A methionine sits among the charged side chains on a helical face of tubulin-specific chaperone A from Cyclostomata, offering a greasy foothold on a largely polar surface. This protein is the target, and the binder is a 77-residue minibinder that lays two helices against it.

Target sequence: EMDPRQRQLKIKTGVVKRIAKETTMYKLELTQQEEKVEKMKTEGDEYMLKKQIEVLQEAKMMIPDCERRLAAAHGDLSQLVENEEDLADTEEYQAAIAILKEVKLESK

Starting binder: MEIIERILDILIRIVDFFYDYLYEIFKNPEDDDEVQEIVRIAFRALAALSRRLDELQEEYEEMEEREEEEEEEEEEQ

Structure prediction before any mutation:
Amino acid sequence: EMDPRQRQLKIKTGVVKRIAKETTMYKLELTQQEEKVEKMKTEGDEYMLKKQIEVLQEAKMMIPDCERRLAAAHGDLSQLVENEEDLADTEEYQAAIAILKEVKLESK
Amino acid sequence: MEIIERILDILIRIVDFFYDYLYEIFKNPEDDDEVQEIVRIAFRALAALSRRLDELQEEYEEMEEREEEEEEEEEEQ
């Protein structure tokens, strides 16, 4: 039986973690697809190049969406942490602090 | 409603496990185009599942809060 506040910390921490992982993986995919597209410009045919560019563009579209979702989740967790300092000794609070530090927000 | 909470917790742990697995594959991508396509499709499916599970978990927590508020109101009567 978990304190509702500790459960909220756990849930929101997980959301930040998963969105951050998703963002990282799309960025890795983008890098890999950019390399593949550049190679295909010199070695591939035009039809396959167009198909590969579509895959690249899909990854490009997902990253801004992930970053907006990450910023929202990060802010939500940050506010909860600020409001629940009484829980500082709990694993859930400490995990929330750790993920907030680990995740860097991509802002302009 | 305890069963739903347990199912969501289990599914989320499975998602977390597969993210770690796919992350390792993404860091060392395979040369085979067919393998790369399958991995990309798996990532898309995992991401969609992750998003939906997070939404469902939030909805479940909101439902639990309403049930607790209703019980408190009944006890105050």

Computation, not experiment, supplies every structure here and every verdict on whether a change raises, lowers or preserves binding. Each variant is made from and compared with the reference, the best design so far.

## D54G

The binder's D54, in helix 2, rests against the target's V15 and forms a salt bridge with its R18. Replacing it with glycine is predicted to weaken binding, so the starting design remains the reference.

G54 hardly reaches R18, and the binder's D16 and Y19 lose their hold on that arginine too. The aspartate probably helps organize this patch, although glycine may also loosen the helix.

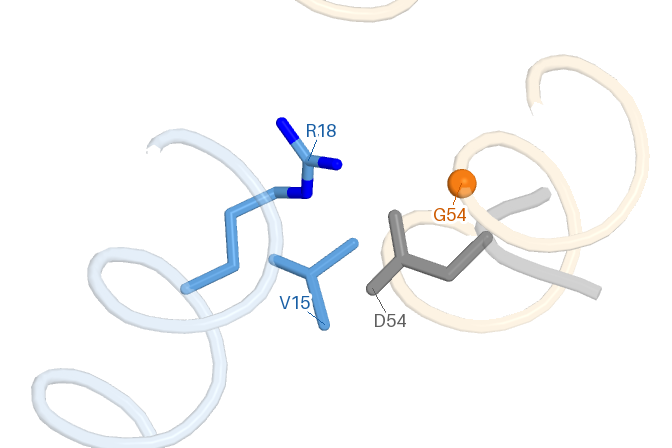
D54G beside the target's V15 and R18, with the old side chain gray, the new one orange and target residues blue. The close-ups each come from a single predicted structure, whose polar contacts are dashed; the text follows the consensus of the predictions, so the two can differ.

## Y19F

In helix 1, the binder's Y19 lies against the target's R18, K21 and M25. With phenylalanine here, predicted binding is essentially unchanged, and the tyrosine stays.

F19 still touches R18 and M25, though not K21. The ring seems to do the useful work, with little help from the hydroxyl.

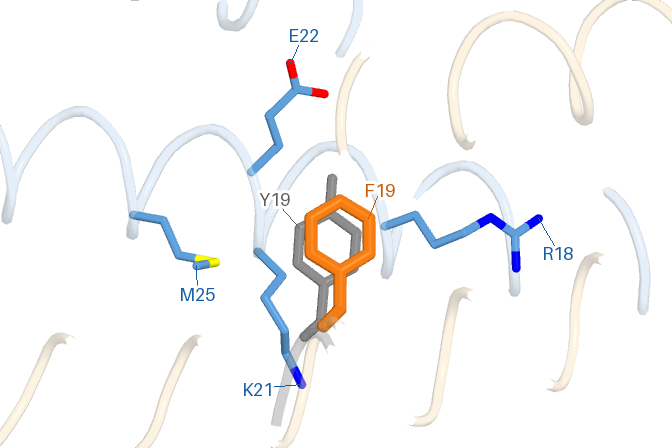
Y19F with the target's R18, K21, E22 and M25.

## D16W, Y19E and E61Y

The binder's D16 pairs with the target's R18, Y19 covers the patch around the target's M25, and E61 both pairs with the target's R7 and touches its I11. Changing them together is expected to hurt, and the variant is dropped.

W16 lies along the target's K17, R18 and K21, and Y61 along R7 and I11, but neither can form a salt bridge. E19 only grazes M25. Lost charge pairing and the missing ring at 19 are both plausible causes.

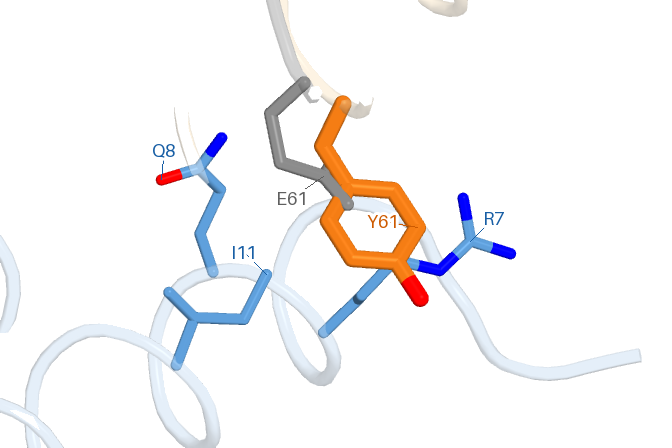
E61Y with the target's R7, Q8 and I11.

## Q57E

The binder's Q57, in helix 2, leans on the target's I11. Glutamate is predicted to leave binding about where it was, so it is not adopted.

E57 keeps that contact and adds a salt bridge to the target's R18. Since the binder's D16 and D54 already pair with R18, another acid may add too little to repay the cost of shedding water.

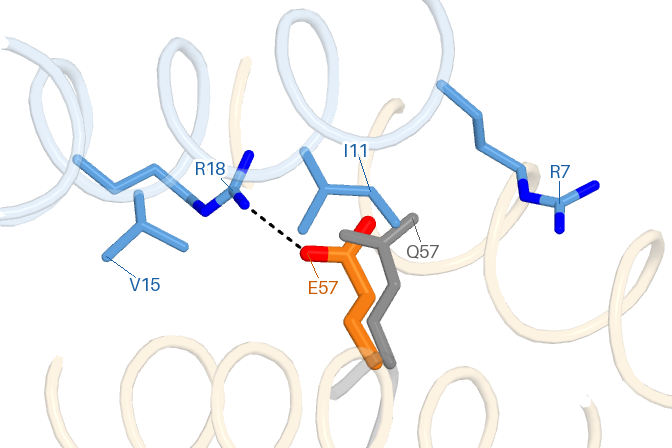
Q57E with the target's R7, I11, V15 and R18.

## D9N

This change removes the charge from the binder's D9, a helix 1 partner of the target's R7. It is expected neither to help nor to hurt, and the reference stands.

N9 makes no lasting contact with the target. The binder's E5 and E61 also pair with R7, which probably makes this bridge dispensable.

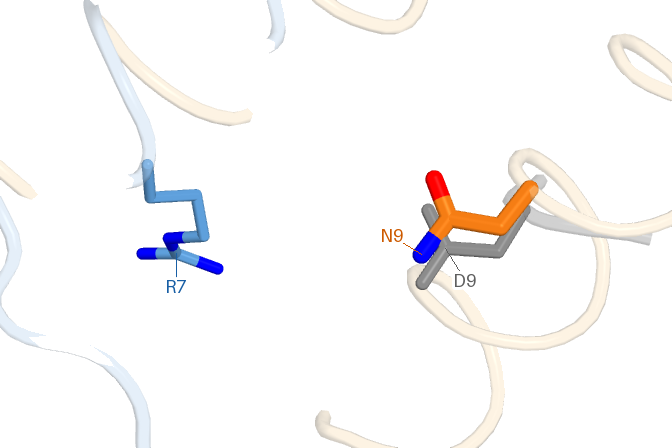
D9N near the target's R7.

## D33N, R40M and E61K

The binder's D33 pairs with the target's K36. Its R40 touches the target's E29 and V55 and bridges to E58, while its E61 engages the target's R7 and I11. The combination is predicted to weaken binding and is discarded.

N33 keeps a hydrogen bond to K36, and M40 settles against the target's M25, Y26 and E29. K61 shifts to the target's Q8, close to the similarly charged K12. Each position gives up a salt bridge, so the loss cannot be assigned to any one.

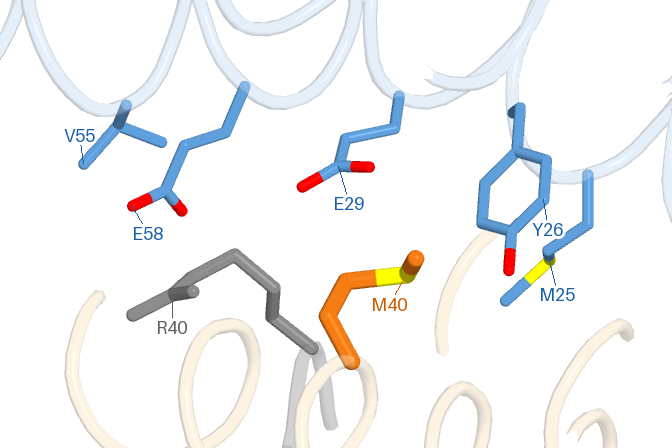
R40M with the target's M25, Y26, E29, V55 and E58.

## Q36D, A47D and Q57W

Along helix 2, the binder's Q36 hydrogen-bonds to the target's K36, A47 sits against its E22, and Q57 touches its I11. These changes are expected to hurt, and none is kept.

D36 scarcely reaches K36. D47 gains a hydrogen bond to the target's Y26 but puts negative charge beside E22. W57 still touches I11, while the binder's E61 loses both I11 and R7. Repulsion at 47 and crowding at 57 could each contribute.

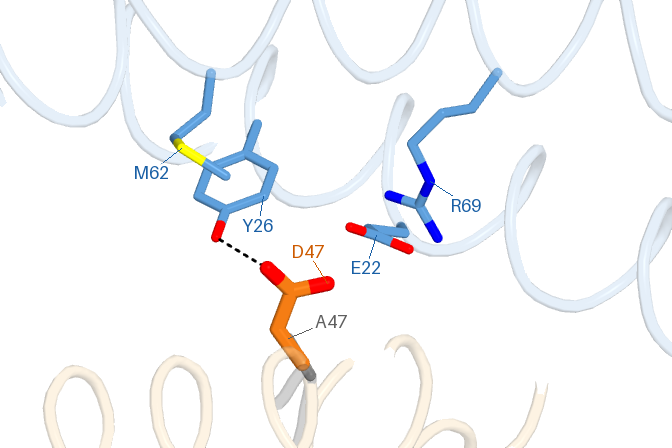
A47D with the target's E22, Y26, M62 and R69.

## I12V, Y23Q and F43I

The binder's I12 brushes the target's R18, Y23 touches its L28, and F43 lies across its E22, M25 and Y26. Predicted binding holds roughly steady with all three changed, leaving the reference in place.

V12 stays marginal, Q23 hydrogen-bonds to the backbone of the target's K21, and I43 retains only M25. A smaller hydrophobic residue at 43 appears tolerable here, though new contacts with the target's L28 and Q32 may be compensating.

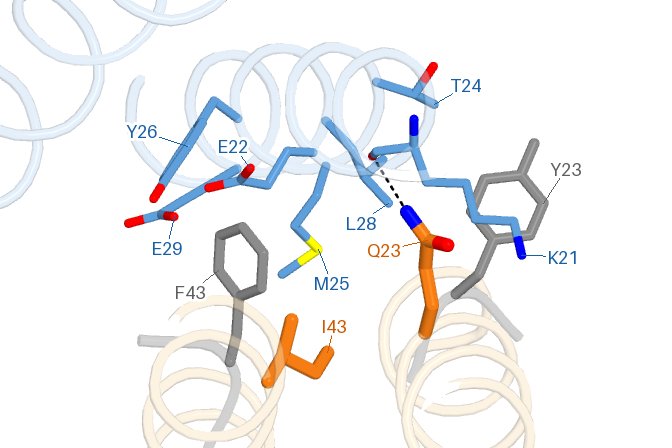
Y23Q and F43I with the target's K21, E22, M25, Y26 and L28.

## F43D, R44Q and S50T

Beside the binder's F43, which covers the target's E22, M25 and Y26, R44 touches that same tyrosine and bridges to the target's E29 and E58. The binder's S50 just grazes the target's R18. This variant is predicted to weaken binding severely and is set aside.

The model cannot place it reliably on the target, so its contacts are unknown. Plausibly, swapping a hydrophobic group for an acid while removing a neighboring positive charge makes a poor match for this acidic stretch.

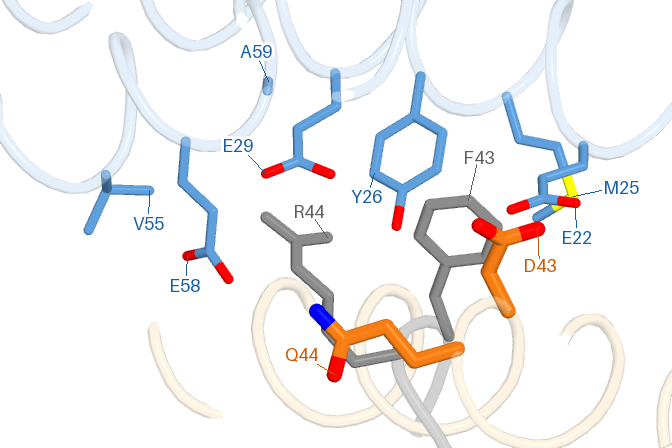
F43D and R44Q laid onto the earlier design's pose, with the target's E22, M25, Y26, E29 and E58.

## F26Y

Late in helix 1, the binder's F26 rests on the target's M25, L28 and E29, with a backbone hydrogen bond to its Q32. Tyrosine is predicted to strengthen binding, and this variant becomes the reference.

The binder's Y26 preserves those contacts and adds a hydrogen bond to E29. The likely advantage is that the ring keeps its seat while the hydroxyl finds an acceptor already within reach.

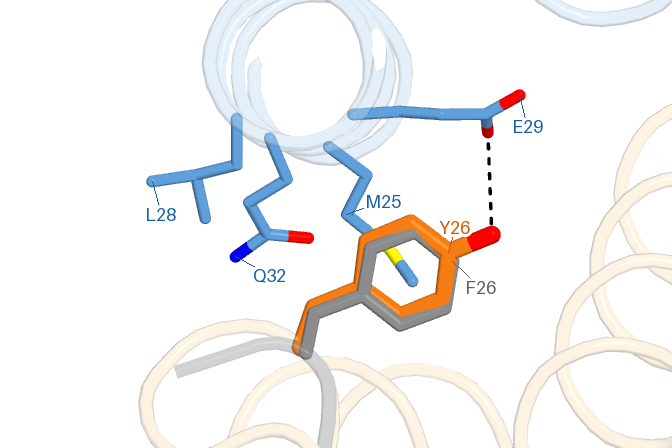
F26Y with the target's M25, L28, E29 and Q32.

## Y23W

In the new reference, the binder's Y23 lies against the target's K21, T24 and M25. Enlarging it to tryptophan is expected to hurt, so the change is not kept.

W23 touches T24, M25 and the target's L28 but leaves K21, and the bridge from the binder's D33 to the target's K36 disappears. The larger ring may fit this spot less comfortably.

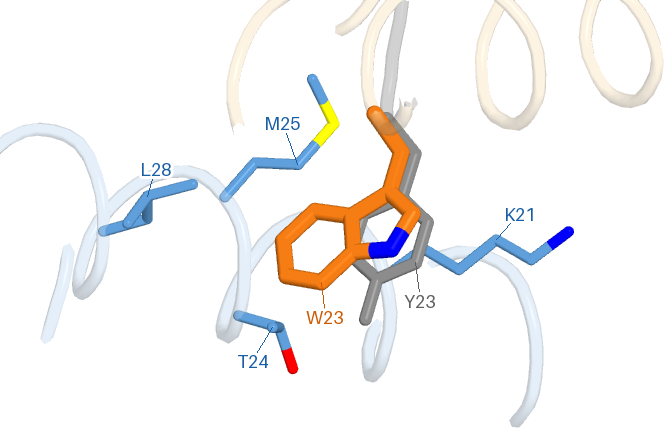
Y23W with the target's K21, T24, M25 and L28.

## R13A, D31V and Q57R

Neither the binder's R13 nor its loop residue D31 has a persistent target contact, while Q57 touches the target's I11. Together the changes are predicted to weaken binding, and the reference is retained.

A13 and V31 stay clear of the target. R57 keeps I11 but brings positive charge near the target's R7 and R18, and the binder's Y26 loses its hydrogen bond to the target's E29. Repulsion is possible, but the other changes could act indirectly.

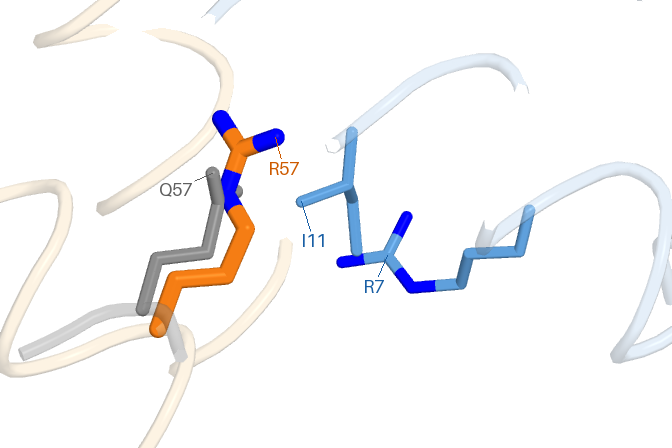
Q57R with the target's R7 and I11.

## R44N

The binder's R44 forms salt bridges with the target's E29 and E58. Asparagine in its place is expected to hurt, and the arginine stays.

N44 hydrogen-bonds to the target's Y26 but pairs with neither glutamate. This single change suggests that a long, positive side chain matters here, and it may explain part of the loss in the variant containing R44Q.

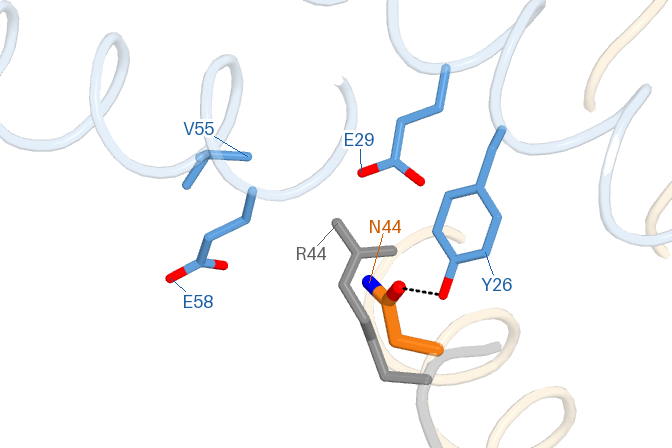
R44N with the target's Y26, E29, V55 and E58.

## V15T, R51K and E61K

The binder's V15 skims the target's R18. Its R51 pairs with the target's E22 while lying against the positive R69, and its E61 engages the target's R7 and I11. Binding is predicted to weaken, so the variant goes no further.

T15 has no regular contact. K51 loses the E22 bridge yet remains beside R69, and K61 only brushes the target's Q8. Either lost bridge could be responsible.

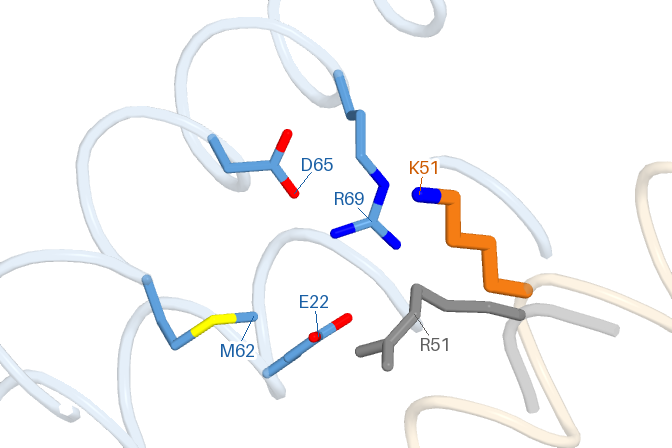
R51K with the target's E22, M62, D65 and R69.

## E2K, I4V and Y23H

The binder's E2 and I4 make no sustained target contact, whereas Y23 touches the target's K21, T24 and M25. This set is expected to help, and all three changes enter the reference.

K2 and V4 remain off the interface. H23 stays against K21 and M25 and adds a hydrogen bond to K21. A compact polar ring may suit this spot better than bulky tryptophan did. However, Q23 also made a hydrogen bond in a variant with no predicted gain, and histidine is not tested alone.

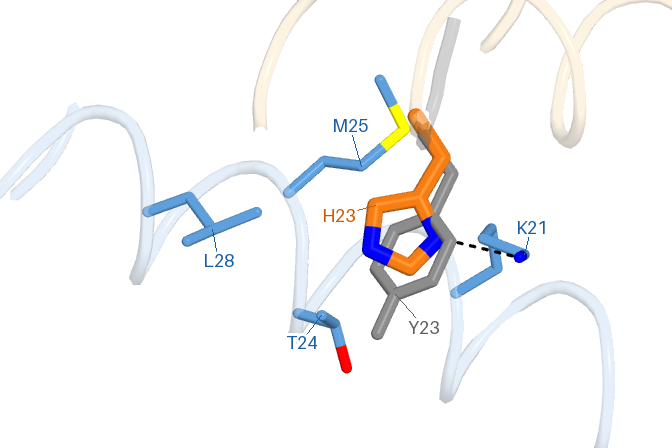
Y23H with the target's K21, T24, M25 and L28.

## E5A, D16S and E61I

The binder's E5 and E61 pair with the target's R7, and its D16 with the target's R18. Removing these acids is predicted to weaken binding, and the reference is unchanged.

A5 loses contact, S16 hardly meets R18, and I61 touches only the target's I11. The binder's D9 also lets go of R7. Although one bridge to R7 seemed dispensable earlier, stripping this basic patch so broadly probably costs too much.

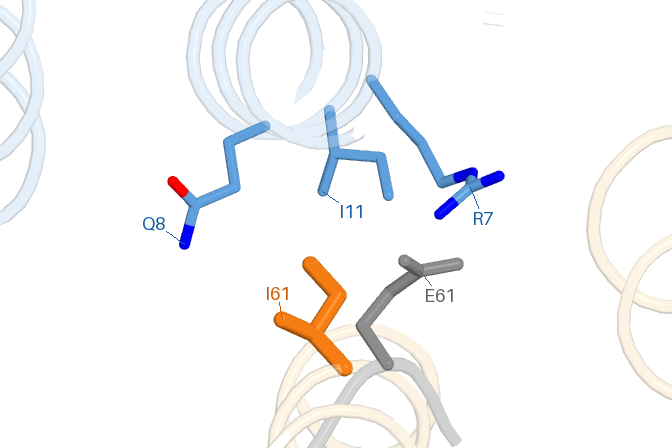
E61I with the target's R7, Q8 and I11.

## D31V

The binder's D31 lies in the loop between the helices, with no consistent target contact. Valine alone is expected to hurt and is not adopted.

V31 is also clear of the target, so direct contacts do not explain the result. The loop may shift, since the binder's Y26 again loses its hydrogen bond to the target's E29. This also cautions against blaming Q57R alone for the earlier variant containing both.

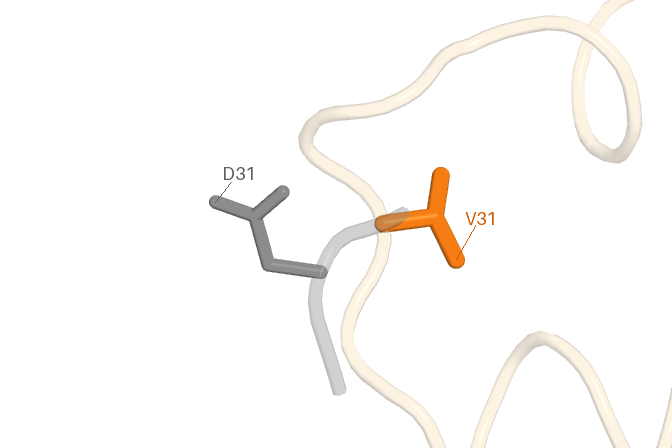
D31V, with the old binder laid onto the new pose and no target residue near enough to draw.

## What the target wants

The best design carries E2K, I4V, Y23H and F26Y. It is predicted to bind more strongly than the start, with a confidently modelled interface.

Final binder: MKIVERILDILIRIVDFFYDYLHEIYKNPEDDDEVQEIVRIAFRALAALSRRLDELQEEYEEMEEREEEEEEEEEEQ

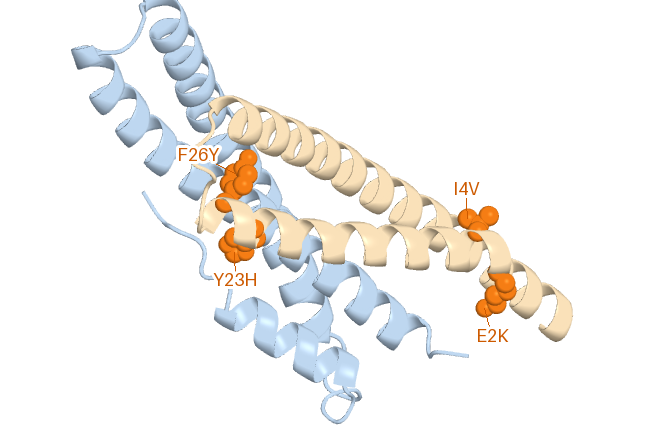
The final complex, with the target pale blue, the binder pale orange and side chains that differ from the start as orange spheres.

The predictions favor surrounding the target's M25 with rings or hydrophobic groups at binder positions 19, 26 and 43. Tyrosine at 26 is the one improvement isolated by a single change, probably because it reaches the target's E29. Histidine at 23 belongs to a favored combination, while tryptophan there is disfavored.

Around that center, the predictions favor complementary charges, most clearly the binder's D54 against the target's R18 and its R44 against the target's E29 and E58. Combined changes also support keeping acids at binder positions 16 and 61, facing the target's R18 and R7, and more tentatively arginines at 40 and 51.

They argue for avoiding acids at binder positions 43 and 47 and positive charges at 57 and 61, though these were tried only in combinations. Another acid facing an already paired arginine brings no predicted gain, and the binder's loop is better left with D31 than with valine, even though that residue stays clear of the target.